# Designing a minibinder against a helix-turn-helix protein

The binder covers a largely helical surface where aromatic and aliphatic side chains lie beside a short loop and a few charged groups. This surface belongs to the target, a DNA-binding helix-turn-helix protein from Lachnospiraceae. Every structure and outcome here, including any statement about binding, is computed rather than measured.

Target: MKERYSMEKNFGTRVRQARHKAGLTQAALAEKLNLDETTISRIENGSQATSFATMLNFSEALDVKFDYLICDYLDDSIHSKDPINAEILDMITPLPDNYKRLIRDNIRQLLEKIPPEMGEK

Starting binder: PSPLERLLDAVATGREDEAVDLAAAIIGAPMPGPDEEKKREIWAFLLRGSRFDLKGATSPESREEAKDLLRRVLTILKRIARSFAERAEAARR

The two are predicted to dock like this:
């Protein structure tokens, strides 16, 4: 009952988040995927398994990278090539949006002091 | 049978641990250590999901389609394995 809960639940949570960002109801998403609305609800809450082909269809319908739907493990692929970037991402990821915006604005101010040509080959 | 055909058969018959080990061998990923249980769970999740698409692949044509699907899954798994290896390297500094 509980041994695979985290992966199915994580996928479903990420589908729900991407659906909300796209401005879609469960009914609208079900129509795009030619699935029952009940199926969307069960997938989003983690109570129903999803085939790999259907996972790809979610990625396309929601216009997100497939990696986003699998979980934060794949979101680290770009940042894991640079350990400093990975550390920064880990620090900010759990923060609410207003704190993320504050950090972004401070980073922007700091970057104005770095000459544009410093990052050239 | 080829390594990819062995993977297909393992996935199609629900031999999940064998499927994970075969996928790891095909992409050249190291076998999981104690802190790689999440990697194994992600791999198992994707391979388990692909089983729905692979059951009934008995004709030569359907088996080729199943192998194409598995190649797509393996590409994703290779990205995941690379991401974990880079994180493990960074953590050892």
């Amino acid at each position: 009952m509980k041994e695979r809960y985290s992966m199915e639940k994580n996928f479903g949570t990420r589908v729900r988040q991407a659906r909300h960002k796209a401005g879609l109801t469960q009914a609208a998403l079900a129509e795009k995927l030619n699935l029952d609305e009940t199926t969307i609800s069960r997938i989003e809450n983690g109570s129903q398994a999803t085939s790999f082909a259907t996972m790809l269809n979610f990625s396309e319908a929601l216009d997100v990278k497939f990696d986003y739907l699998i979980c934060d493990y794949l979101d680290d692929s770009i940042h894991s090539k640079d350990p400093i970037n990975a550390e920064i991402l880990d620090m900010i990821t759990p923060l609410p949006d207003n704190y993320k915006r504050l950090i972004r604005d401070n980073i922007r101010q700091l970057l104005e002091k770095i000459p544009p040509e410093m990052g050239e080959k | 049978p080829s390594p990819l055909e062995r993977l297909l058969d393992a996935v199609a018959t629900g031999r999940e641990d064998e499927a994970v080990d075969l996928a790891a061998a095909i992409i050249g990923a190291p076998m999981p250590g104690p802190d790689e249980e999440k990697k194994r769970e992600i791999w198992a999740f994707l391979l388990r999901g692909s089983r729905f698409d692979l059951k009934g692949a008995t004709s030569p044509e359907s088996r080729e389609e199943a192998k194409d699907l598995l190649r797509r899954v393996l590409t994703i798994l290779k990205r995941i394995a690379r991401s974990f290896a880079e994180r493990a390297e960074a953590a050892r500094r």

The 93-residue binder docks through helices 3 and 4. All mutations are in the binder, and each mutant is built from and compared with the baseline, the best design so far.

## 1. p.Thr75Ser

With p.Thr75Ser, the predicted effect is neutral. Neither side chain at this helix 4 position steadily touches the target. Binder Asp53 stops packing against target Ala53, at no evident cost. The baseline stays.

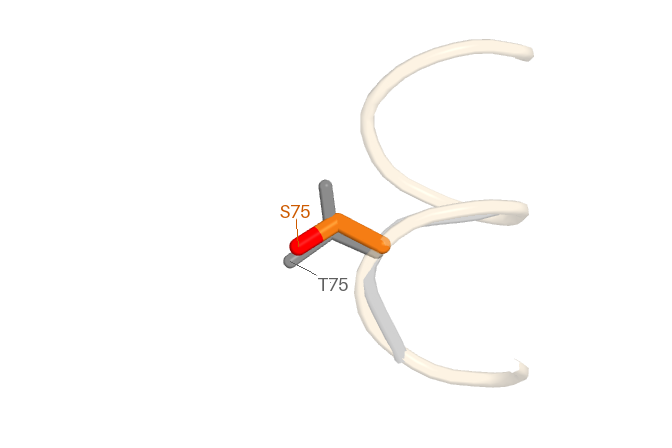
Close-up of p.Thr75Ser, old binder overlaid on the new pose (old side chain gray, new orange; target residues are blue, but none is near enough to appear). In every panel, a dashed line is a polar contact in that particular model; the text counts only contacts that most of the models share.

## 2. p.Leu46Lys, p.Val73Ala, p.Ala90Tyr

These three mutations make the modelled interface deteriorate sharply, leaving no reliable pose. In the baseline, Leu46 (helix 3) rests on target Phe66 and Ile70, Val73 (helix 4) meets target Phe52, and Ala90 has no steady partner. Burying a charge and shrinking a hydrophobic contact could both hurt, but their effects cannot be separated.

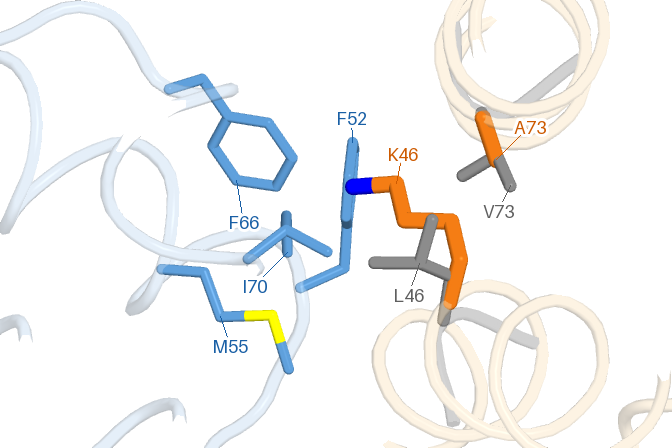
p.Leu46Lys and p.Val73Ala overlaid on the baseline pose, with target Phe52, Met55, Phe66 and Ile70.

## 3. p.Glu41Gln, p.Leu46Phe, p.Arg48Trp

The predicted effect of this helix 3 trio is negative, and the pose is uncertain. Glu41 originally grazes target Met7, while Arg48 forms a salt bridge with target Glu8. Tryptophan cannot supply that charge, and phenylalanine may crowd the space Leu46 fills.

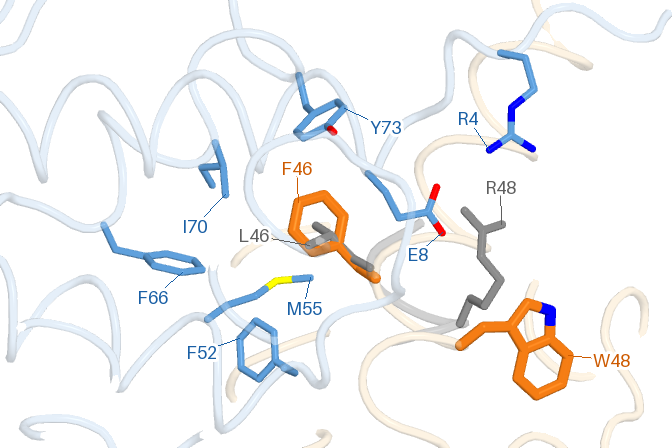
p.Leu46Phe and p.Arg48Trp, with target Arg4, Glu8, Phe52, Phe66 and Ile70.

## 4. p.Arg48Val

On its own, p.Arg48Val has a strongly negative predicted effect, with no dependable docking. Arg48 lies against target Arg4, a like charge, yet also pairs with target Glu8. The result suggests that this pairing outweighs the repulsion.

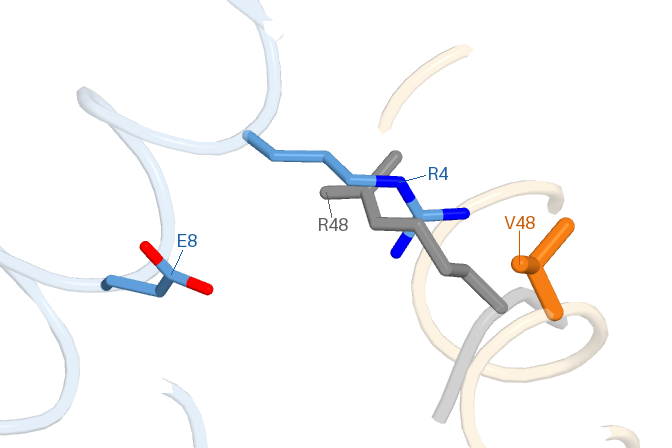
p.Arg48Val beside target Arg4 and Glu8.

## 5. p.Arg48Leu, p.Val73Thr, p.Ile80Glu

The modelled interface deteriorates greatly with this combination, and the binder's placement is unclear. Besides removing the Arg48 charge, it puts polar groups where helix 4 has hydrophobic contacts: Val73 with target Phe52, and Ile80 with target Leu74. Any of the three could contribute.

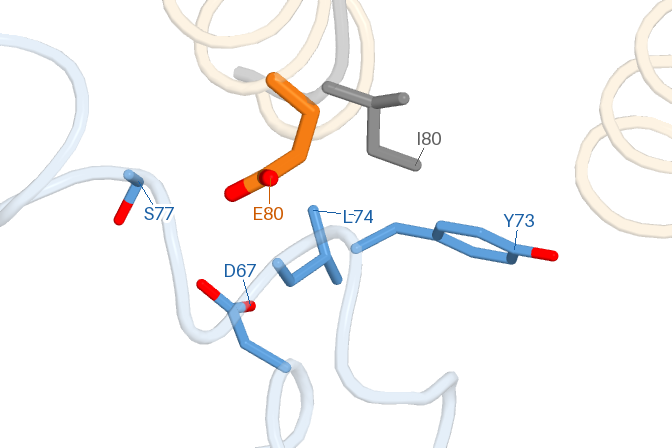
p.Ile80Glu overlaid on the baseline pose, with target Asp67, Tyr73, Leu74 and Ser77.

## 6. p.Arg48Gln

For p.Arg48Gln, the predicted effect is negative. The binder still docks, but glutamine holds no steady contact in place of the bridge to target Glu8. Polarity without charge seems insufficient.

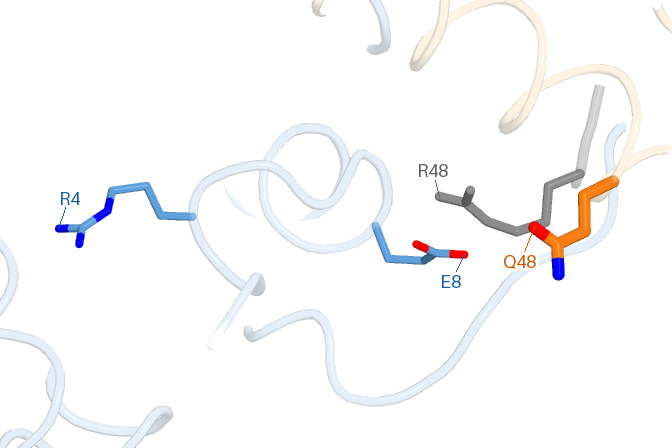
p.Arg48Gln near target Arg4 and Glu8.

## 7. p.Lys38Val

Under p.Lys38Val, the modelled interface deteriorates severely and no trustworthy pose emerges. Lys38, in helix 3, lies against target Tyr73. Lysine's long chain can cover an aromatic ring that valine may be too short to reach.

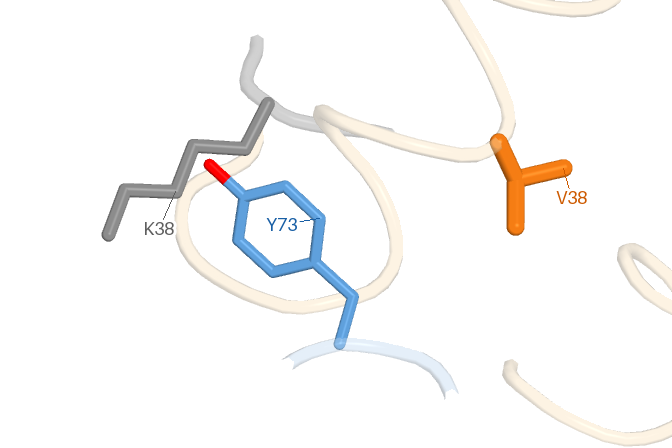
p.Lys38Val overlaid on the baseline pose, with target Tyr73.

## 8. p.Arg48Ile

A large negative predicted effect follows p.Arg48Ile, again with uncertain docking. Like valine and glutamine, isoleucine cannot form the salt bridge to target Glu8. Both β-branched residues fare worse than glutamine, perhaps because they also suit a helix less well.

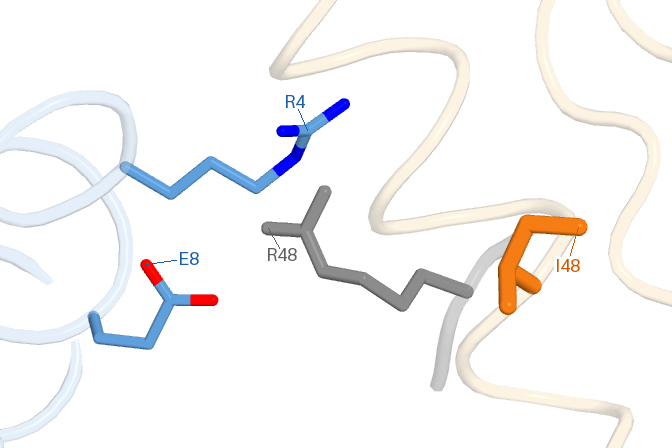
p.Arg48Ile overlaid on the baseline pose, with target Arg4 and Glu8.

## 9. p.Glu41Leu

The predicted effect of p.Glu41Leu is strongly negative, and the pose becomes unreliable. Glu41 only brushes target Met7, so its contacts do not explain a loss this large.

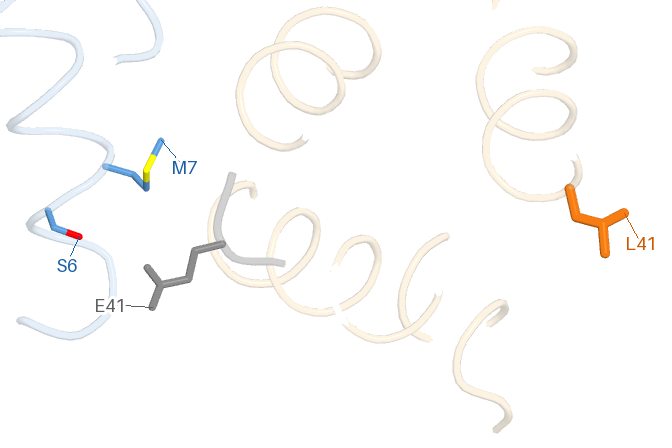
p.Glu41Leu overlaid on the baseline pose, with target Ser6 and Met7.

## 10. p.Ile42Tyr

With p.Ile42Tyr, the modelled interface deteriorates and the docking is in doubt. Ile42, in helix 3, nestles against target Met7 and Tyr73. A bulky ring with a hydroxyl probably fits this nonpolar spot poorly.

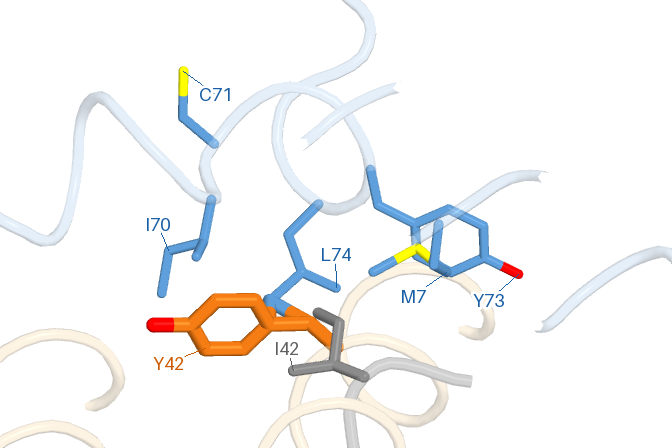
p.Ile42Tyr among target Met7, Ile70, Cys71, Tyr73 and Leu74.

## 11. p.Ile42Asp

The mutation p.Ile42Asp has a heavily negative predicted effect, without a credible pose. Aspartate offers little hydrophobic surface to target Met7 and Tyr73, and its charge is costly to bury. Together with tyrosine, it suggests that both shape and nonpolar character matter here.

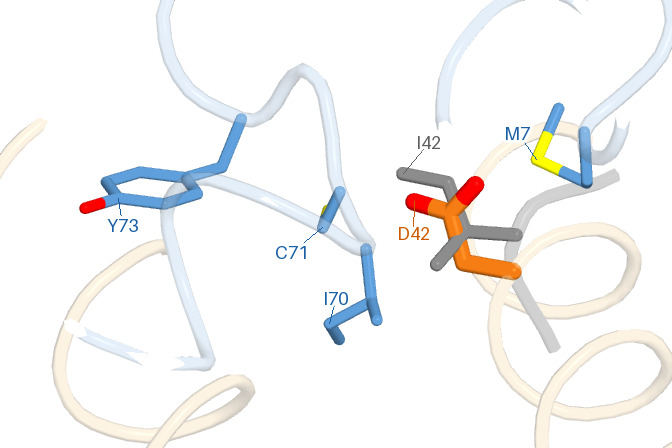
p.Ile42Asp near target Met7, Ile70, Cys71 and Tyr73.

## 12. p.Arg48Leu, p.Leu69Ile, p.Glu86His

Here the modelled interface deteriorates drastically, and no pose is well supported. In helix 4 of the baseline, Leu69 touches target Phe52 and Glu86 touches target Ser80. Losing Arg48 could suffice, given the single mutants, so the other two mutations cannot be judged.

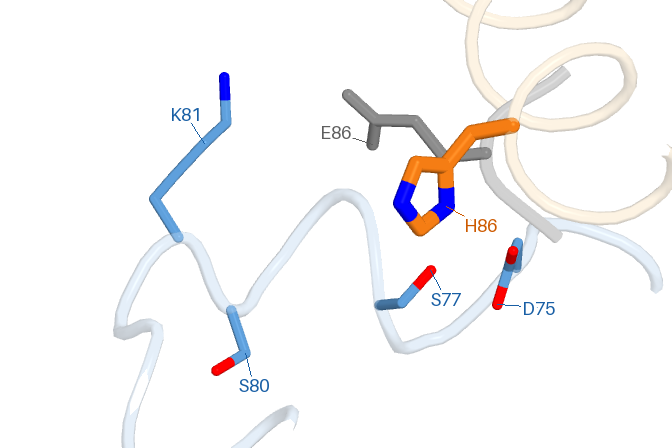
p.Glu86His near target Asp75, Ser77, Ser80 and Lys81.

## 13. p.Ile80Leu

With p.Ile80Leu, the modelled interface improves. Leucine keeps isoleucine's contact with target Leu74, and binder Leu46 now also reaches target Phe52. Moving the side-chain branch may let the helices settle more snugly. This mutant becomes the baseline.

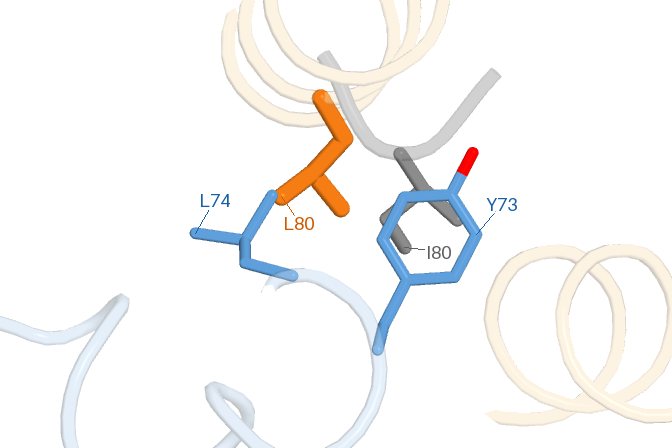
p.Ile80Leu beside target Tyr73 and Leu74.

## 14. p.Lys39Glu, p.Ile42Ala, p.Arg87Ser

This set has a strongly negative predicted effect and leaves the pose unresolved. In the baseline, Lys39 (helix 3) and Ile42 both lean on target Tyr73, while Arg87 (helix 4) skims target Tyr73 and Asp76. Stripping cover from that ring is a plausible cause, though no mutation is isolated. The baseline stays.

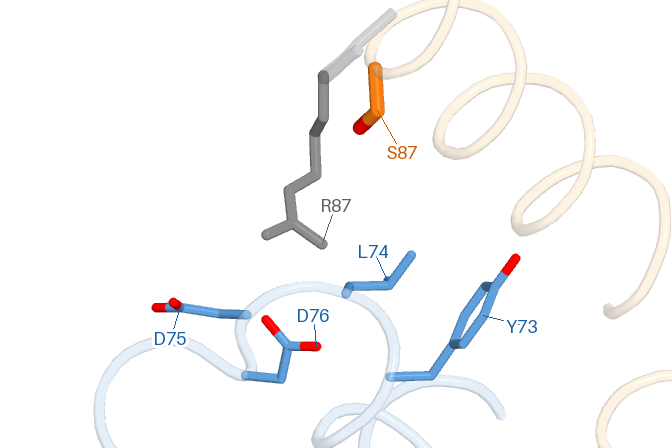
p.Arg87Ser overlaid on the baseline pose, with target Tyr73, Leu74, Asp75 and Asp76.

## 15. p.Lys39Val, p.Ser50Asp, p.Arg79Met

The modelled interface deteriorates with these mutations, and the binder shifts. Val39 loses target Tyr73, and Met79, in helix 4, loses the salt bridge to target Asp67. Position 50, in helix 3, trades a glancing contact with target Phe52 for equally light ones with target Ala49 and Ser51.

Binder Arg51 gains a salt bridge to target Glu8 and hydrogen bonds to the backbone of target Thr50 and Phe52. These apparently cannot offset the losses, which include binder Phe45 on target Phe11, and both Leu46 packing and the Gly49 backbone hydrogen bond with target Phe52.

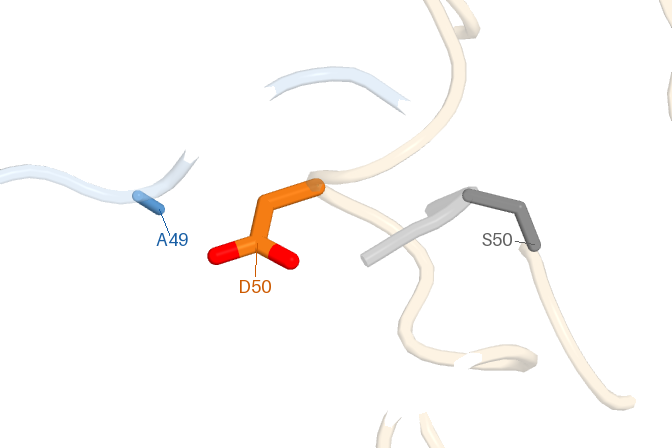
p.Ser50Asp near target Ala49, old binder overlaid on the new pose.

## 16. p.Ile42Glu, p.Phe45Leu, p.Phe52Leu

For these helix 3 mutations, the predicted effect is severely negative, with no convincing pose. Binder Phe45 normally nests among target Met7, Glu8, Phe11, Met55 and Ile70, and binder Phe52 lies on target Ala49 and Ser51. Leucines may underfill these sites, but the acid at 42 could explain the loss alone, as aspartate suggests.

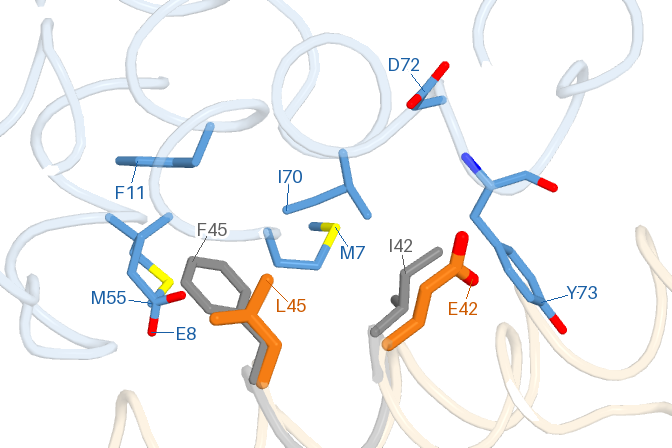
p.Phe45Leu and p.Ile42Glu overlaid on the baseline pose, with target Met7, Glu8, Phe11, Met55, Ile70 and Tyr73.

## 17. p.Ala12Val, p.Thr13Glu, p.Ser83Arg

The modelled interface improves greatly with this trio. Positions 12 and 13, in helix 1, have no steady target contact before or after. In helix 4, Ser83 merely grazes target Leu74, whereas Arg83 packs against it, hydrogen-bonds to its backbone and forms a salt bridge with target Asp67.

Binder Lys38, Leu80 and Phe84 gain packing on target Tyr73, Asp67 and Leu74 respectively, while Leu46 lets go of target Phe52. Arginine's reach and charge are the likeliest explanation, although it is never tested alone. All three mutations join the baseline.

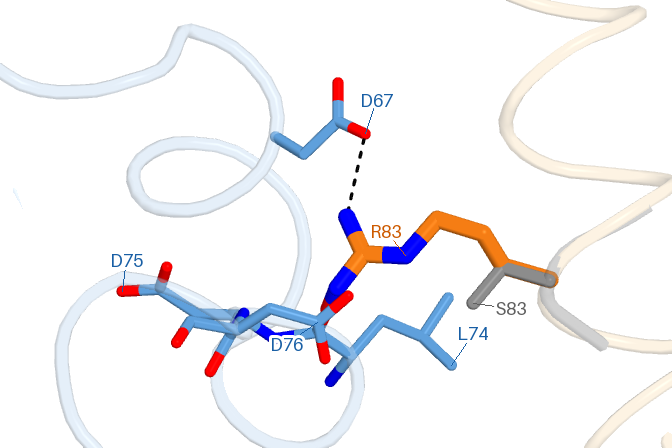
p.Ser83Arg with target Asp67, Leu74, Asp75 and Asp76, old binder overlaid on the new pose.

## 18. p.Arg72Tyr

The modelled interface is essentially unchanged in quality by p.Arg72Tyr. From helix 4, tyrosine packs against target Phe52 and Leu56, which arginine hardly reaches. Added contact need not bring a predicted gain, and the baseline keeps Arg72.

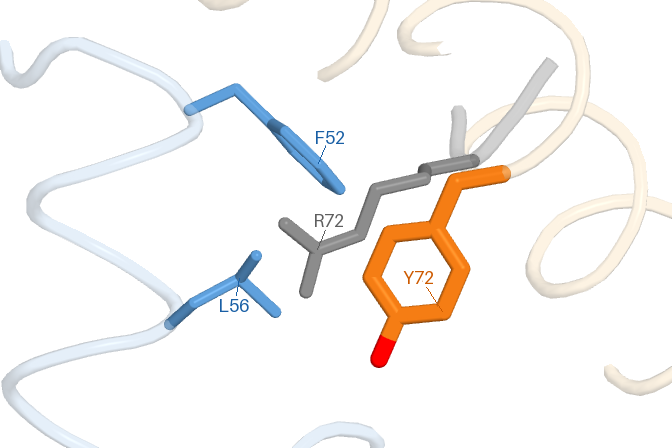
p.Arg72Tyr beside target Phe52 and Leu56.

## 19. p.Leu69Tyr

The predicted effect of p.Leu69Tyr is negative. Tyrosine still meets target Phe52, and binder Leu46 and Arg83 gain packing on target Phe52 and Asp67 respectively. However, binder Asp53 loses its hydrogen bonds to target Ser51 and the Phe52 backbone, and its packing on target Ala53. The larger ring probably disturbs this polar anchor, and the baseline stays.

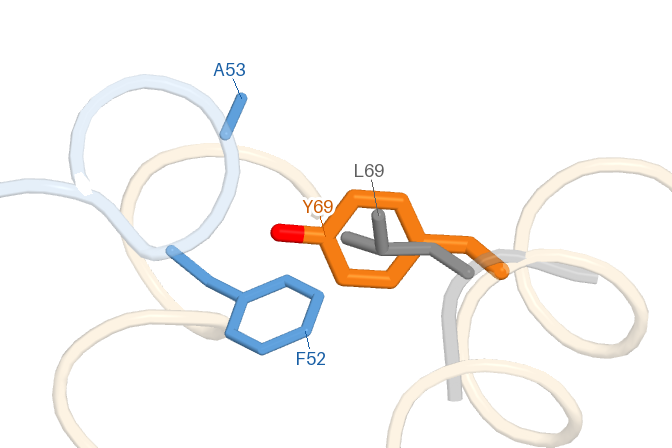
p.Leu69Tyr beside target Phe52 and Ala53.

## The resulting design

Mutant 17 is the best overall, carrying p.Ala12Val, p.Thr13Glu, p.Ile80Leu and p.Ser83Arg. Its interface is predicted with confidence and is much improved over the start.

Final binder: PSPLERLLDAVVEGREDEAVDLAAAIIGAPMPGPDEEKKREIWAFLLRGSRFDLKGATSPESREEAKDLLRRVLTILKRLARRFAERAEAARR

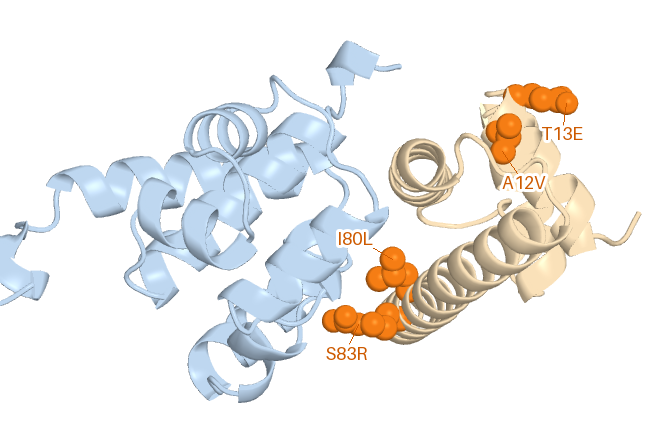
The whole final complex, target pale blue and binder pale orange, with side chains that differ from the start as orange spheres.

## What this target wants

The predictions favor a closely fitted hydrophobic center. Binder Ile42, Phe45 and Leu46 cover the patch around target Met7, Phe11, Met55, Phe66 and Ile70, while aliphatic Leu69, Val73 and Ile76 surround target Phe52. Leucine is preferred to isoleucine at binder position 80.

Around this center, the models favor long, positive side chains on the binder: Arg48 for target Glu8, Arg79 and Arg83 for target Asp67, and Lys38 against target Tyr73. Binder Phe84 and Arg87 cover target Tyr73 and Leu74, and binder Gly49 and Asp53 hydrogen-bond to the backbone around target Phe52.

In the binder, the predictions argue against uncharged residues at 48, an acid or tyrosine at 42, valine at 38, leucine at 41 and tyrosine at 69. They also caution against adding contacts at the expense of existing salt bridges and hydrogen bonds.